Mutational analysis of a minibinder against Fokinia RuvC

The binder covered a surface of the crossover junction endodeoxyribonuclease RuvC from Fokinia made up of an exposed β-strand edge, a neighbouring loop and the helices on either side. The starting design was a minibinder of 81 residues.

Target sequence: MTYHVIGIDPGLRTTGWAILVKDKQNRNIHHAASGIIQSTNYQDDAERLYHIFAQLKEVIKYFSIDFAAIENTYVNKNAKTSIRLAQTRTAAMLACREHDISIKEYQAKTIKKRISGNGNADKETIMQYICLHLDIKIEEISPKIVMDQSDAIAIALCCISEID

Starting binder sequence: RRRRLFRIRPRRRGSGRMQLIVEEPGEVLETLGPNLAGDPDPEVLAPMNVSIPDEEVERFLEFARDLFELAQRPRERALRR

Backbone model:
């Protein structure tokens, strides 16, 4: 028996997702999959948001996700950007709701502190701790993959670490 | 249980057509070629990194192909008018 958690990192041009699996008996955690949903080159917001929603819905279904984790939204200086991020988060939340899974939200500092013990840890430090927690050797992961998907992996790891 | 680590990413061939590449570190496993619509927009096709048991690989490749086709649906509608 396993717990399946998806971490979702909404963004303006991309939405990152990562799936971690926890064994209920031995409590080992491993990376199952991660990816990026690109949302550029859409002229219609409805089509863009539907694309994000549809892709996440299929990922959630395929991996039989039990819990979703999403980082809390930051309000930035640009109002248009803030609105687009909120729209993207909503599309992700609807995809989760279609599968009747619980959604948990975390602040960036909480995620970093749980993973590394330091709420202000930099990206390279967070990735080192991710590799340690998931027993992943750096040579097995492309550096480019680490940069693009590490936030989603961190979000998922934060959530799955607290599940019994 | 033996796990396979591989990546799925888009690639443009010499003919200009786009394909999905399934690769392990240092080698190419499979090419998921082409969708129903002509030349898909490569910015819609995003890389995935997967670590799954050997026995799950064929099922995952079917899923990846379906996900790729789903990413193309809005463009197919626009082309059909």
């Amino acid at each position: 028996m396993t717990y399946h958690v998806i971490g979702i990192d909404p963004g303006l041009r991309t939405t990152g997702w990562a799936i971690l699996v926890k064994d209920k008996q031995n409590r080992n955690i491993h990376h199952a999959a991660s990816g990026i949903i690109q949302s550029t080159n859409y002229q219609d917001d409805a089509e863009r948001l539907y694309h994000i929603f549809a892709q996440l819905k299929e990922v959630i279904k395929y991996f039989s996700i039990d819990f979703a984790a999403i980082e809390n939204t930051y309000v930035n200086k640009n109002a248009k950007t803030s609105i687009r991020l909120a729209q993207t988060r909503t599309a992700a939340m609807l995809a989760c709701r279609e599968h009747d899974i619980s959604i948990k939200e975390y602040q960036a500092k909480t995620i970093k502190k749980r993973i590394s013990g330091n709420g202000n840890a930099d990206k390279e430090t967070i990735m080192q701790y991710i590799c340690l927690h998931l027993d992943i050797k750096i040579e097995e992961i492309s550096p480019k993959i680490v940069m693009d998907q590490s936030d989603a992996i961190a979000i998922a790891l934060c959530c799955i670490s607290e599940i019994d | 249980r033996r796990r396979r680590l591989f990546r799925i990413r888009p690639r443009r061939r010499g003919s200009g057509r786009m394909q999905l590449i399934v690769e392990e570190p240092g080698e190419v496993l499979e090419t998921l070629g082409p969708n129903l619509a002509g030349d898909p927009d490569p910015e819609v096709l995003a890389p995935m990194n997967v670590s799954i048991p050997d026995e799950e690989v064929e099922r995952f490749l079917e899923f990846a192909r379906d996900l790729f086709e789903l990413a193309q649906r809005p463009r197919e509608r626009a082309l059909r008018r």

In the starting model, the binder's fourth strand paired with the target's backbone at Ala32 and Ser34, while the binder's helix lay along the target helix bearing Gln55, Glu58 and Tyr62. All structures and binding effects described here were computed, and no binder was made or assayed. Mutations were made in the binder, and each variant was compared with the parent sequence, the best design up to that point.

1. The first variant was Phe6→Arg + Arg75→Phe. Phe6, in the first strand, had no steady contact with the target, whereas the helical Arg75 hydrogen-bonded to the backbone of target Asn41. Predicted affinity decreased. The binder could not be placed with confidence, and the two mutations could not be separated here.

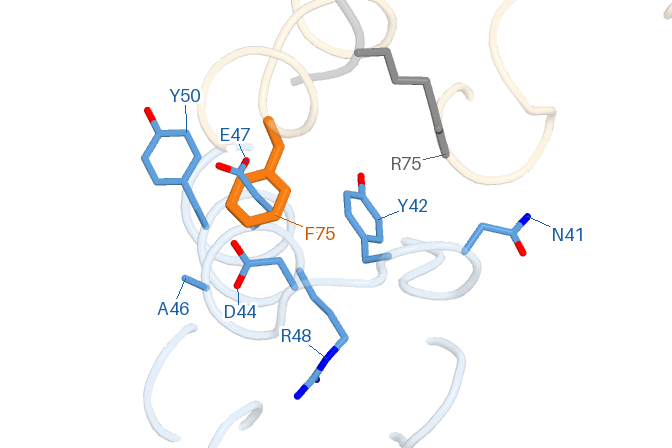
Arg75→Phe, overlaid on the parent's pose near target Asn41, Tyr42 and Glu47, with the old side chain gray, the new one orange and target residues blue. The close-ups each come from a single predicted structure, whose polar contacts are dashed; a bond that most other predictions lack is treated as absent in the text.

2. Phe6→Arg was next made alone, replacing an aromatic ring outside the interface. This variant was predicted to bind worse and had no reliable pose, so the mutation could suffice to explain the previous result. Phe6 may support the binder's own fold, a role that a charged side chain would fill poorly.

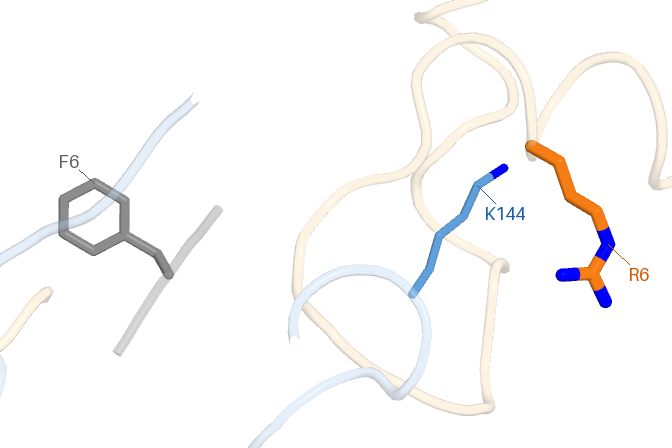
Phe6→Arg, overlaid on the parent's pose near target Lys144.

3. Glu43→Asp + Ala46→Val + Leu67→Asp altered two loop positions and one in the helix. Glu43 had hydrogen-bonded to target Thr40 and Asn41, and Ala46 had rested on Ile36. Leu67 had packed against target Gln55 and Glu58, with a backbone hydrogen bond to Gln55. The result was a predicted loss, with no dependable model of the complex. Repulsion between Asp67 and target Glu58 was one possible cause among several.

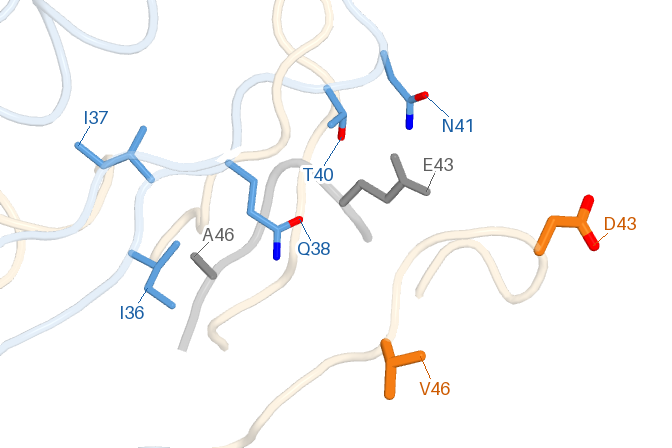
Ala46→Val and Glu43→Asp, overlaid on the parent's pose near target Ile36, Thr40 and Asn41.

4. Leu67→Val shortened the side chain lying against target Gln55 and Glu58 while keeping it nonpolar. Predicted affinity fell, and the binding mode became uncertain. Valine has less reach than leucine and suits helices less well, suggesting that shape mattered here as well as hydrophobicity.

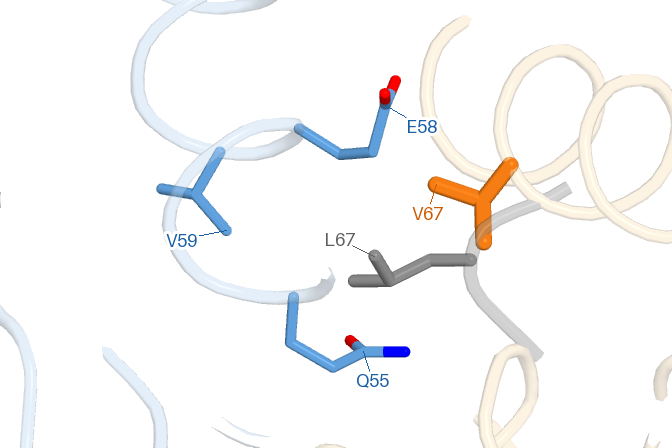
Leu67→Val beside target Gln55, Glu58 and Val59.

5. Arg59→Met + Phe60→Thr + Ala71→Met lay entirely within the helix. Arg59 and Phe60 had both packed on target Tyr62, with Phe60 also contacting Phe63 and hydrogen-bonding to Tyr62 through its backbone. Ala71 had only grazed target Tyr42, His51 and Gln55. The variant was predicted to bind worse, and no convincing pose emerged. Removing a ring from the aromatic cluster may have been costly, although no mutation was isolated.

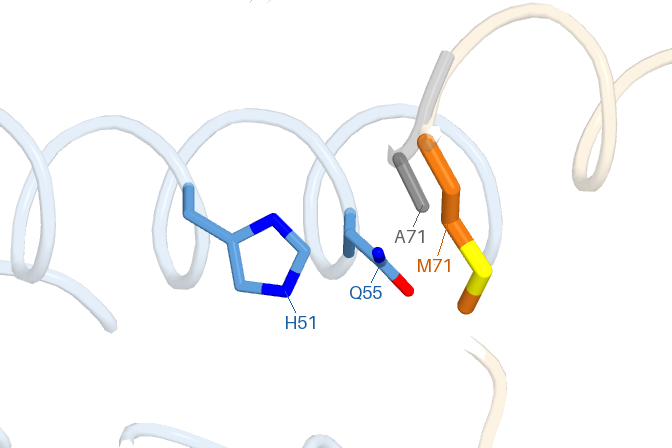
Ala71→Met beside target His51 and Gln55.

6. Glu43→Lys reversed the charge of the loop residue that hydrogen-bonded to target Thr40 and Asn41. A predicted loss followed, and the binder's position was left unresolved. An added positive charge may have been poorly tolerated in this loop, but no new contacts were available to confirm it.

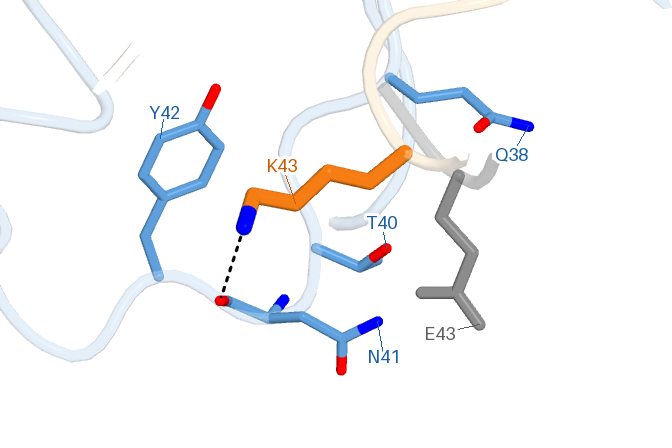
Glu43→Lys beside target Gln38, Thr40, Asn41 and Tyr42.

7. Glu56→Gln neutralized a helical residue that lay just within reach of target Tyr62. Predicted affinity decreased, and the complex could not be modelled reliably. So marginal a contact did not explain the result.

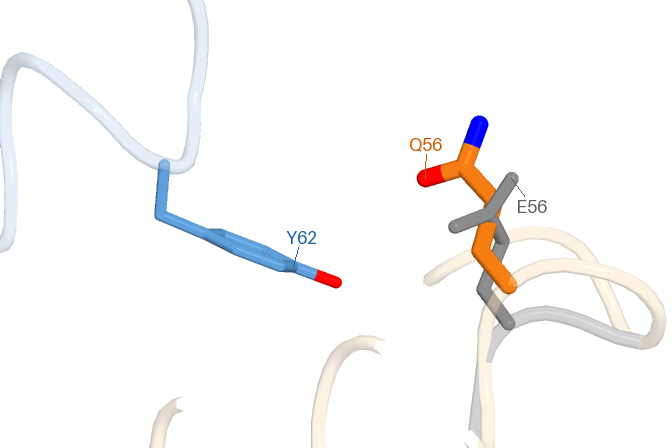
Glu56→Gln beside target Tyr62.

8. Pro25→Asp + Glu43→Ser + Arg75→Phe changed a loop proline with no steady target contact, together with two residues that hydrogen-bonded to the target's Asn41 loop. The variant was predicted to bind better and became the parent sequence. Asp25 stayed clear of the target, while Ser43 and Phe75 only brushed target Gln38 and Tyr50, respectively. Elsewhere, the backbone of binder Pro47 bonded to target Gln149, and binder Val50 settled on Ala33 and Phe63. Binder Arg3 lost its hydrogen bond to target His30, and Asp41 and Leu67 lost some packing. The gain may have come from reseating the fourth strand, but no single mutation could be credited. The original side-chain hydrogen bonds at positions 43 and 75 were evidently dispensable in this combination.

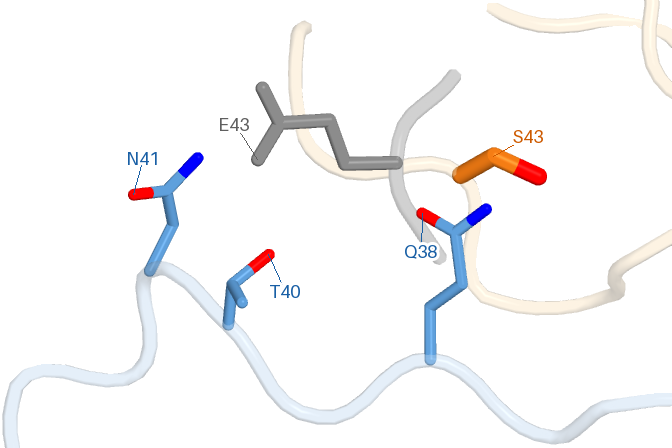
Glu43→Ser beside target Gln38, Thr40 and Asn41.

9. Leu45→Asp + Pro47→Met modified the entry to the fourth strand. Leu45 had packed on target Gln55, while Pro47 had packed on Ile145 and bonded through its backbone to Gln149. Predicted affinity increased, and both mutations were carried forward. In a shifted pose, Met47 formed a backbone-to-backbone hydrogen bond with target Ile36 and packed on Ile36 and Gln38, while Asp45 lightly touched Ser142. Binder Asn49 regained its bond to target Gln149, and binder Asp66 was no longer close to the like-charged target Glu58. Proline lacks a backbone NH, so replacing it plausibly let the strand pairing extend, although the two mutations were not separated.

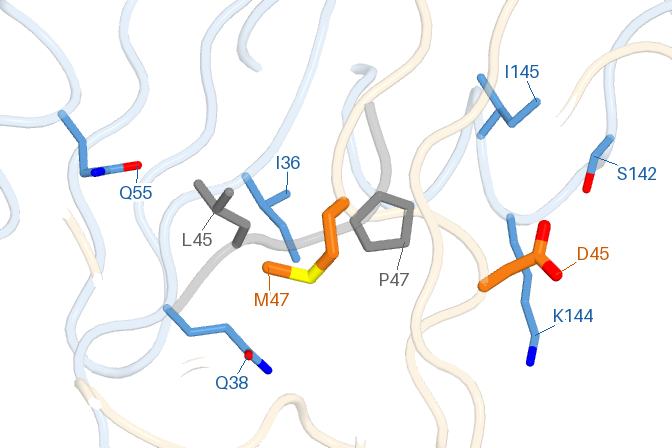
Pro47→Met and Leu45→Asp among target Ile36, Gln38, Gln55, Ser142 and Lys144.

10. Asp45→Asn removed the charge from a loop residue that made only faint contact with target Ser142. The outcome was a predicted loss. The pose shifted, with Asn45 hydrogen-bonding to target Trp17 and Gln55 and packing on Trp17, so additional contacts did not ensure a better design. The carboxylate may have helped hold the loop toward the target's Lys144.

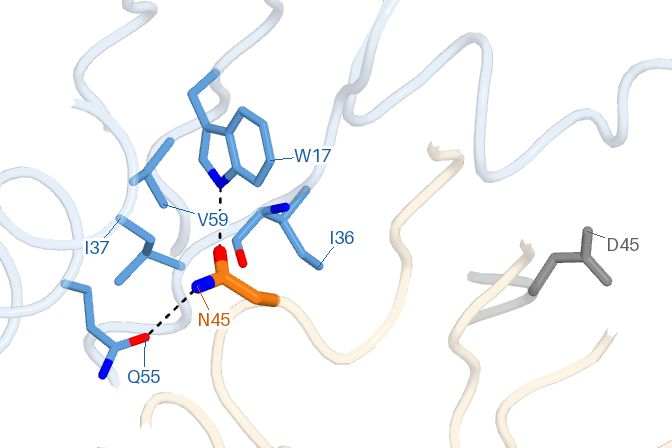
Asp45→Asn near target Trp17, Ile36 and Gln55, with the parent binder overlaid on the new pose.

11. Arg3→Gln + Asp45→Ala replaced two charged residues that had only skimmed target His30 and Ser142, respectively. Predicted affinity decreased sharply. Gln3 made no lasting contact, Ala45 grazed target Ile36 and Gln38, and binder Phe60 lost its backbone bond to target Tyr62. This was consistent with a preference for charge at position 45, though Gln3 may have contributed.

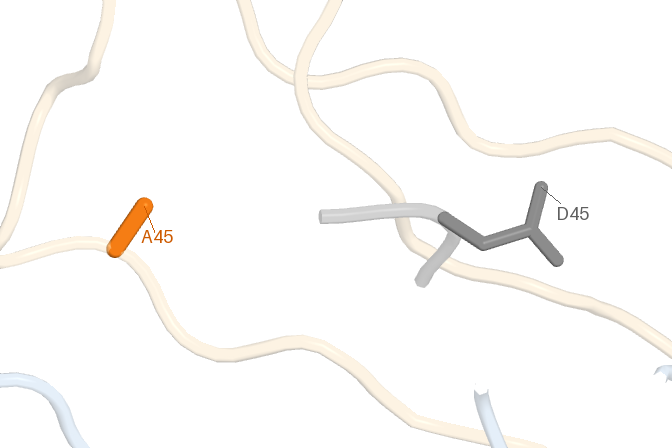
Asp45→Ala, with the parent binder overlaid on the new pose and no target residue near enough to be drawn.

12. Ala37→Asn + Val50→Ile + Phe75→Ile spanned a loop, the fourth strand and the helix. Ala37 had no steady target contact, Val50 had packed on target Ala33 and Phe63, and Phe75 had brushed Glu47. The variant was predicted to bind much worse and yielded no trustworthy pose. The larger isoleucine at position 50 may have crowded the strand pairing, but its share of the loss was unknown.

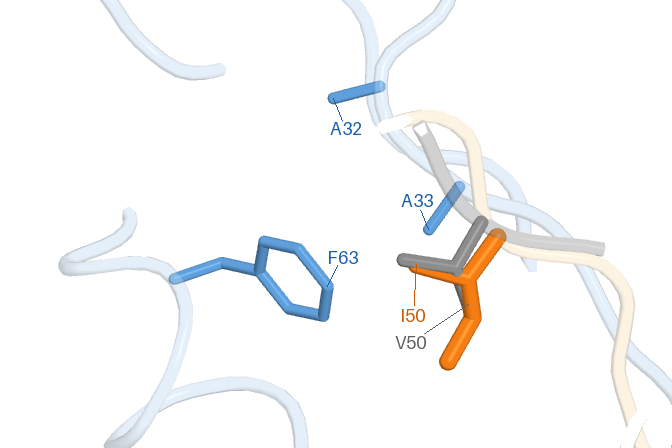
Val50→Ile beside target Ala32, Ala33 and Phe63.

13. Met47→Glu introduced a charge at the strand residue that paired with target Ile36 and packed on Ile36 and Gln38. A large predicted loss resulted. The binder shifted, leaving Glu47 scarcely in contact with Ile36, and its helix lost the bond from Phe60 to target Tyr62 and the packing of Leu70 on target Ala54. Because glutamate also has a backbone NH, this suggested that the pairing needed a nonpolar side chain against Ile36 as well.

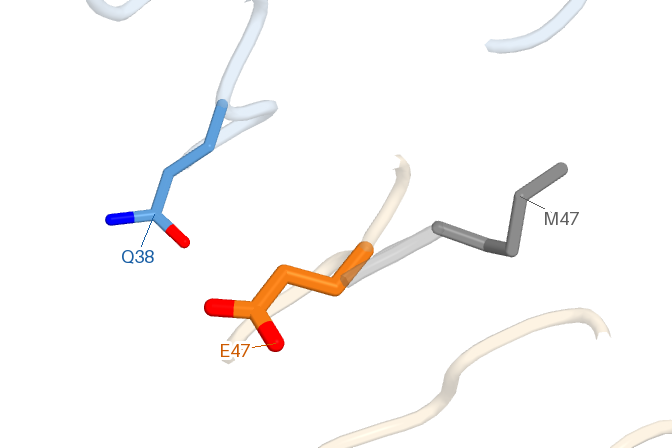
Met47→Glu near target Gln38, with the parent binder overlaid on the new pose.

14. Met48→Asn + Phe75→Met replaced a strand residue packed on target Trp17 and a helical residue at the fringe of target Glu47. Predicted affinity dropped steeply, and no credible binding mode was found. A short, polar asparagine would probably cover the tryptophan ring poorly, although the second mutation could not be excluded as a cause.

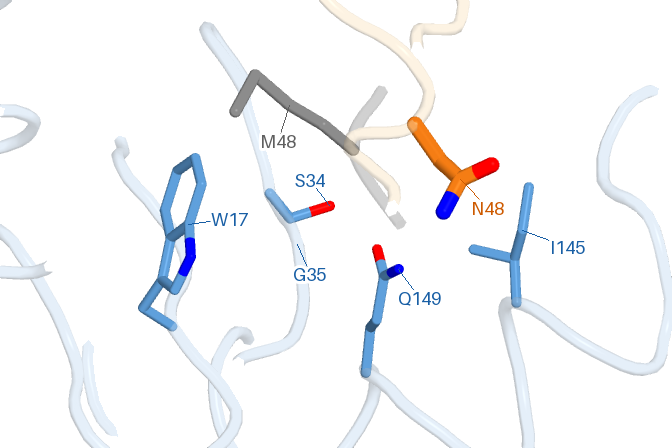
Met48→Asn beside target Trp17, Ser34, Ile145 and Gln149.

15. Ser51→Asn changed the strand residue whose backbone paired with target Ala32. It gave a predicted gain and was retained. Asn51 kept the same backbone bond, while binder Arg3 again bonded to target His30 and binder Phe60 regained its packing on target Phe63. Binder Val50 loosened its contact with target Ala33. The benefit appeared indirect, since the new side chain added no contact of its own.

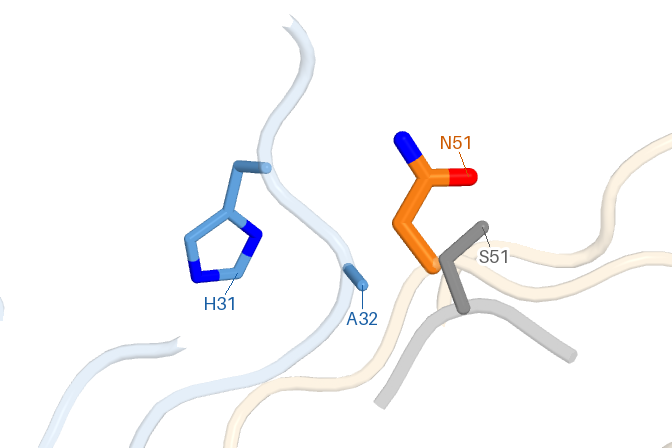
Ser51→Asn beside target His31 and Ala32.

16. In Val50→Ile + Leu67→His, the valine had lain loosely against target Ala32 and Ala33, and the leucine had packed on Gln55 and Glu58 with its backbone bonded to Gln55. The variant was predicted to bind far worse, and its placement was uncertain. Both positions had been altered in earlier predicted losses, so either the added strand bulk or the polar histidine ring could have been responsible.

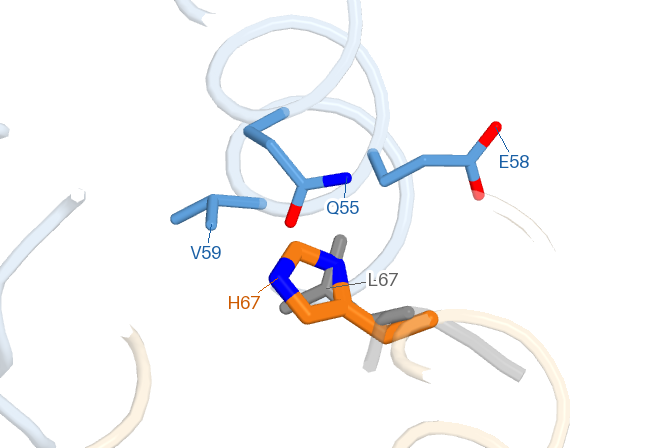
Leu67→His beside target Gln55, Glu58 and Val59.

17. Pro74→Leu replaced a proline late in the helix that had packed on target Tyr42. Predicted affinity increased, and the mutation was kept. Leu74 packed on target Tyr50, while the adjacent binder Phe75 now packed on Asn41 and Tyr42 and bonded to Tyr42 through its backbone. Leucine probably made the helix more regular while offering a larger nonpolar surface to the tyrosine patch.

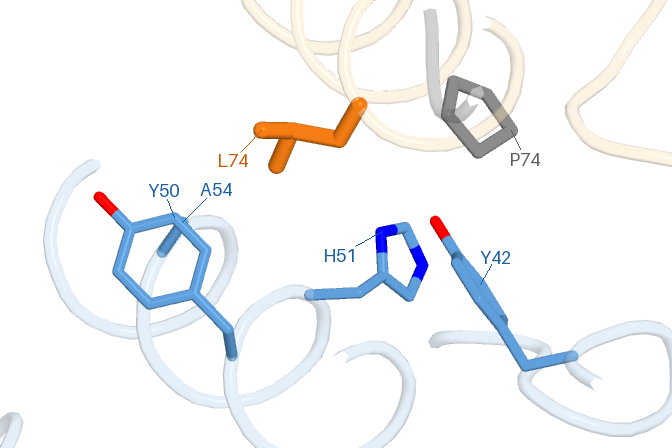
Pro74→Leu among target Tyr42, Tyr50, His51 and Ala54.

18. Ser43→Tyr + Asn51→Leu + Ala78→Val introduced larger or more hydrophobic side chains. Ser43 had grazed target Lys144 and Asp148, Asn51 had paired with Ala32, and Ala78 had packed on Tyr42 and Glu47. There was a large predicted loss, with no well-defined pose. Crowding at the small residues or loss of polarity at position 51 could have contributed, but the effects were not separable.

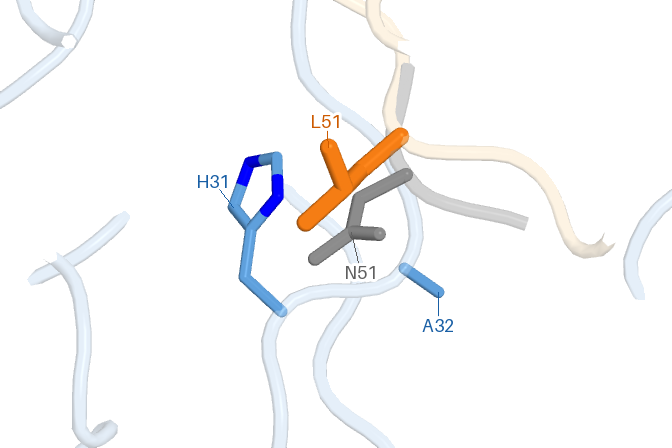
Asn51→Leu beside target His31 and Ala32.

The best design overall was variant 17, which carried Pro25→Asp + Glu43→Ser + Leu45→Asp + Pro47→Met + Ser51→Asn + Pro74→Leu + Arg75→Phe. It was predicted to bind far better than the starting design, and its interface was modelled with confidence.

Final binder sequence: RRRRLFRIRPRRRGSGRMQLIVEEDGEVLETLGPNLAGDPDPSVDAMMNVNIPDEEVERFLEFARDLFELAQRLFERALRR

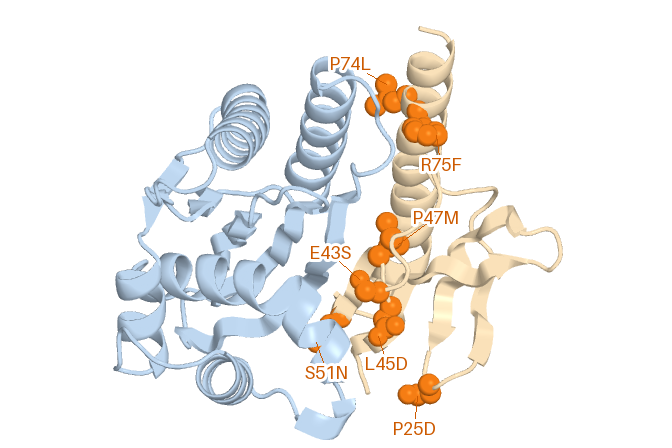
The final complex, with the target pale blue, the binder pale orange and side chains that differ from the start shown as orange spheres.

Taken together, the predictions favored a binder strand paired through positions 47, 49 and 51 with the backbone of target Ile36, Ser34 and Ala32. Along this strand they favored nonpolar methionines at 47 and 48 to cover target Ile36 and Trp17, Asn49 bonded to Gln149, and asparagine over serine at 51. Just before it, they favored an acidic residue at 45, which finally lay against target Lys144. On the helix, the preferred design placed Arg59, Phe60 and Phe63 around target Tyr62, Leu67 against Gln55 and Glu58, and Leu74, Phe75 and a small Ala78 on the patch formed by Tyr42 and Tyr50.

The predictions disfavored proline at binder position 74, glutamate at 47, asparagine at 45, lysine at 43 and valine at 67. Proline at 47, isoleucine at 50 and asparagine at 48 were also suspect, though each was assessed only alongside other changes. Binder Phe6 and Glu56 were best left unchanged, despite making little or no contact with the target.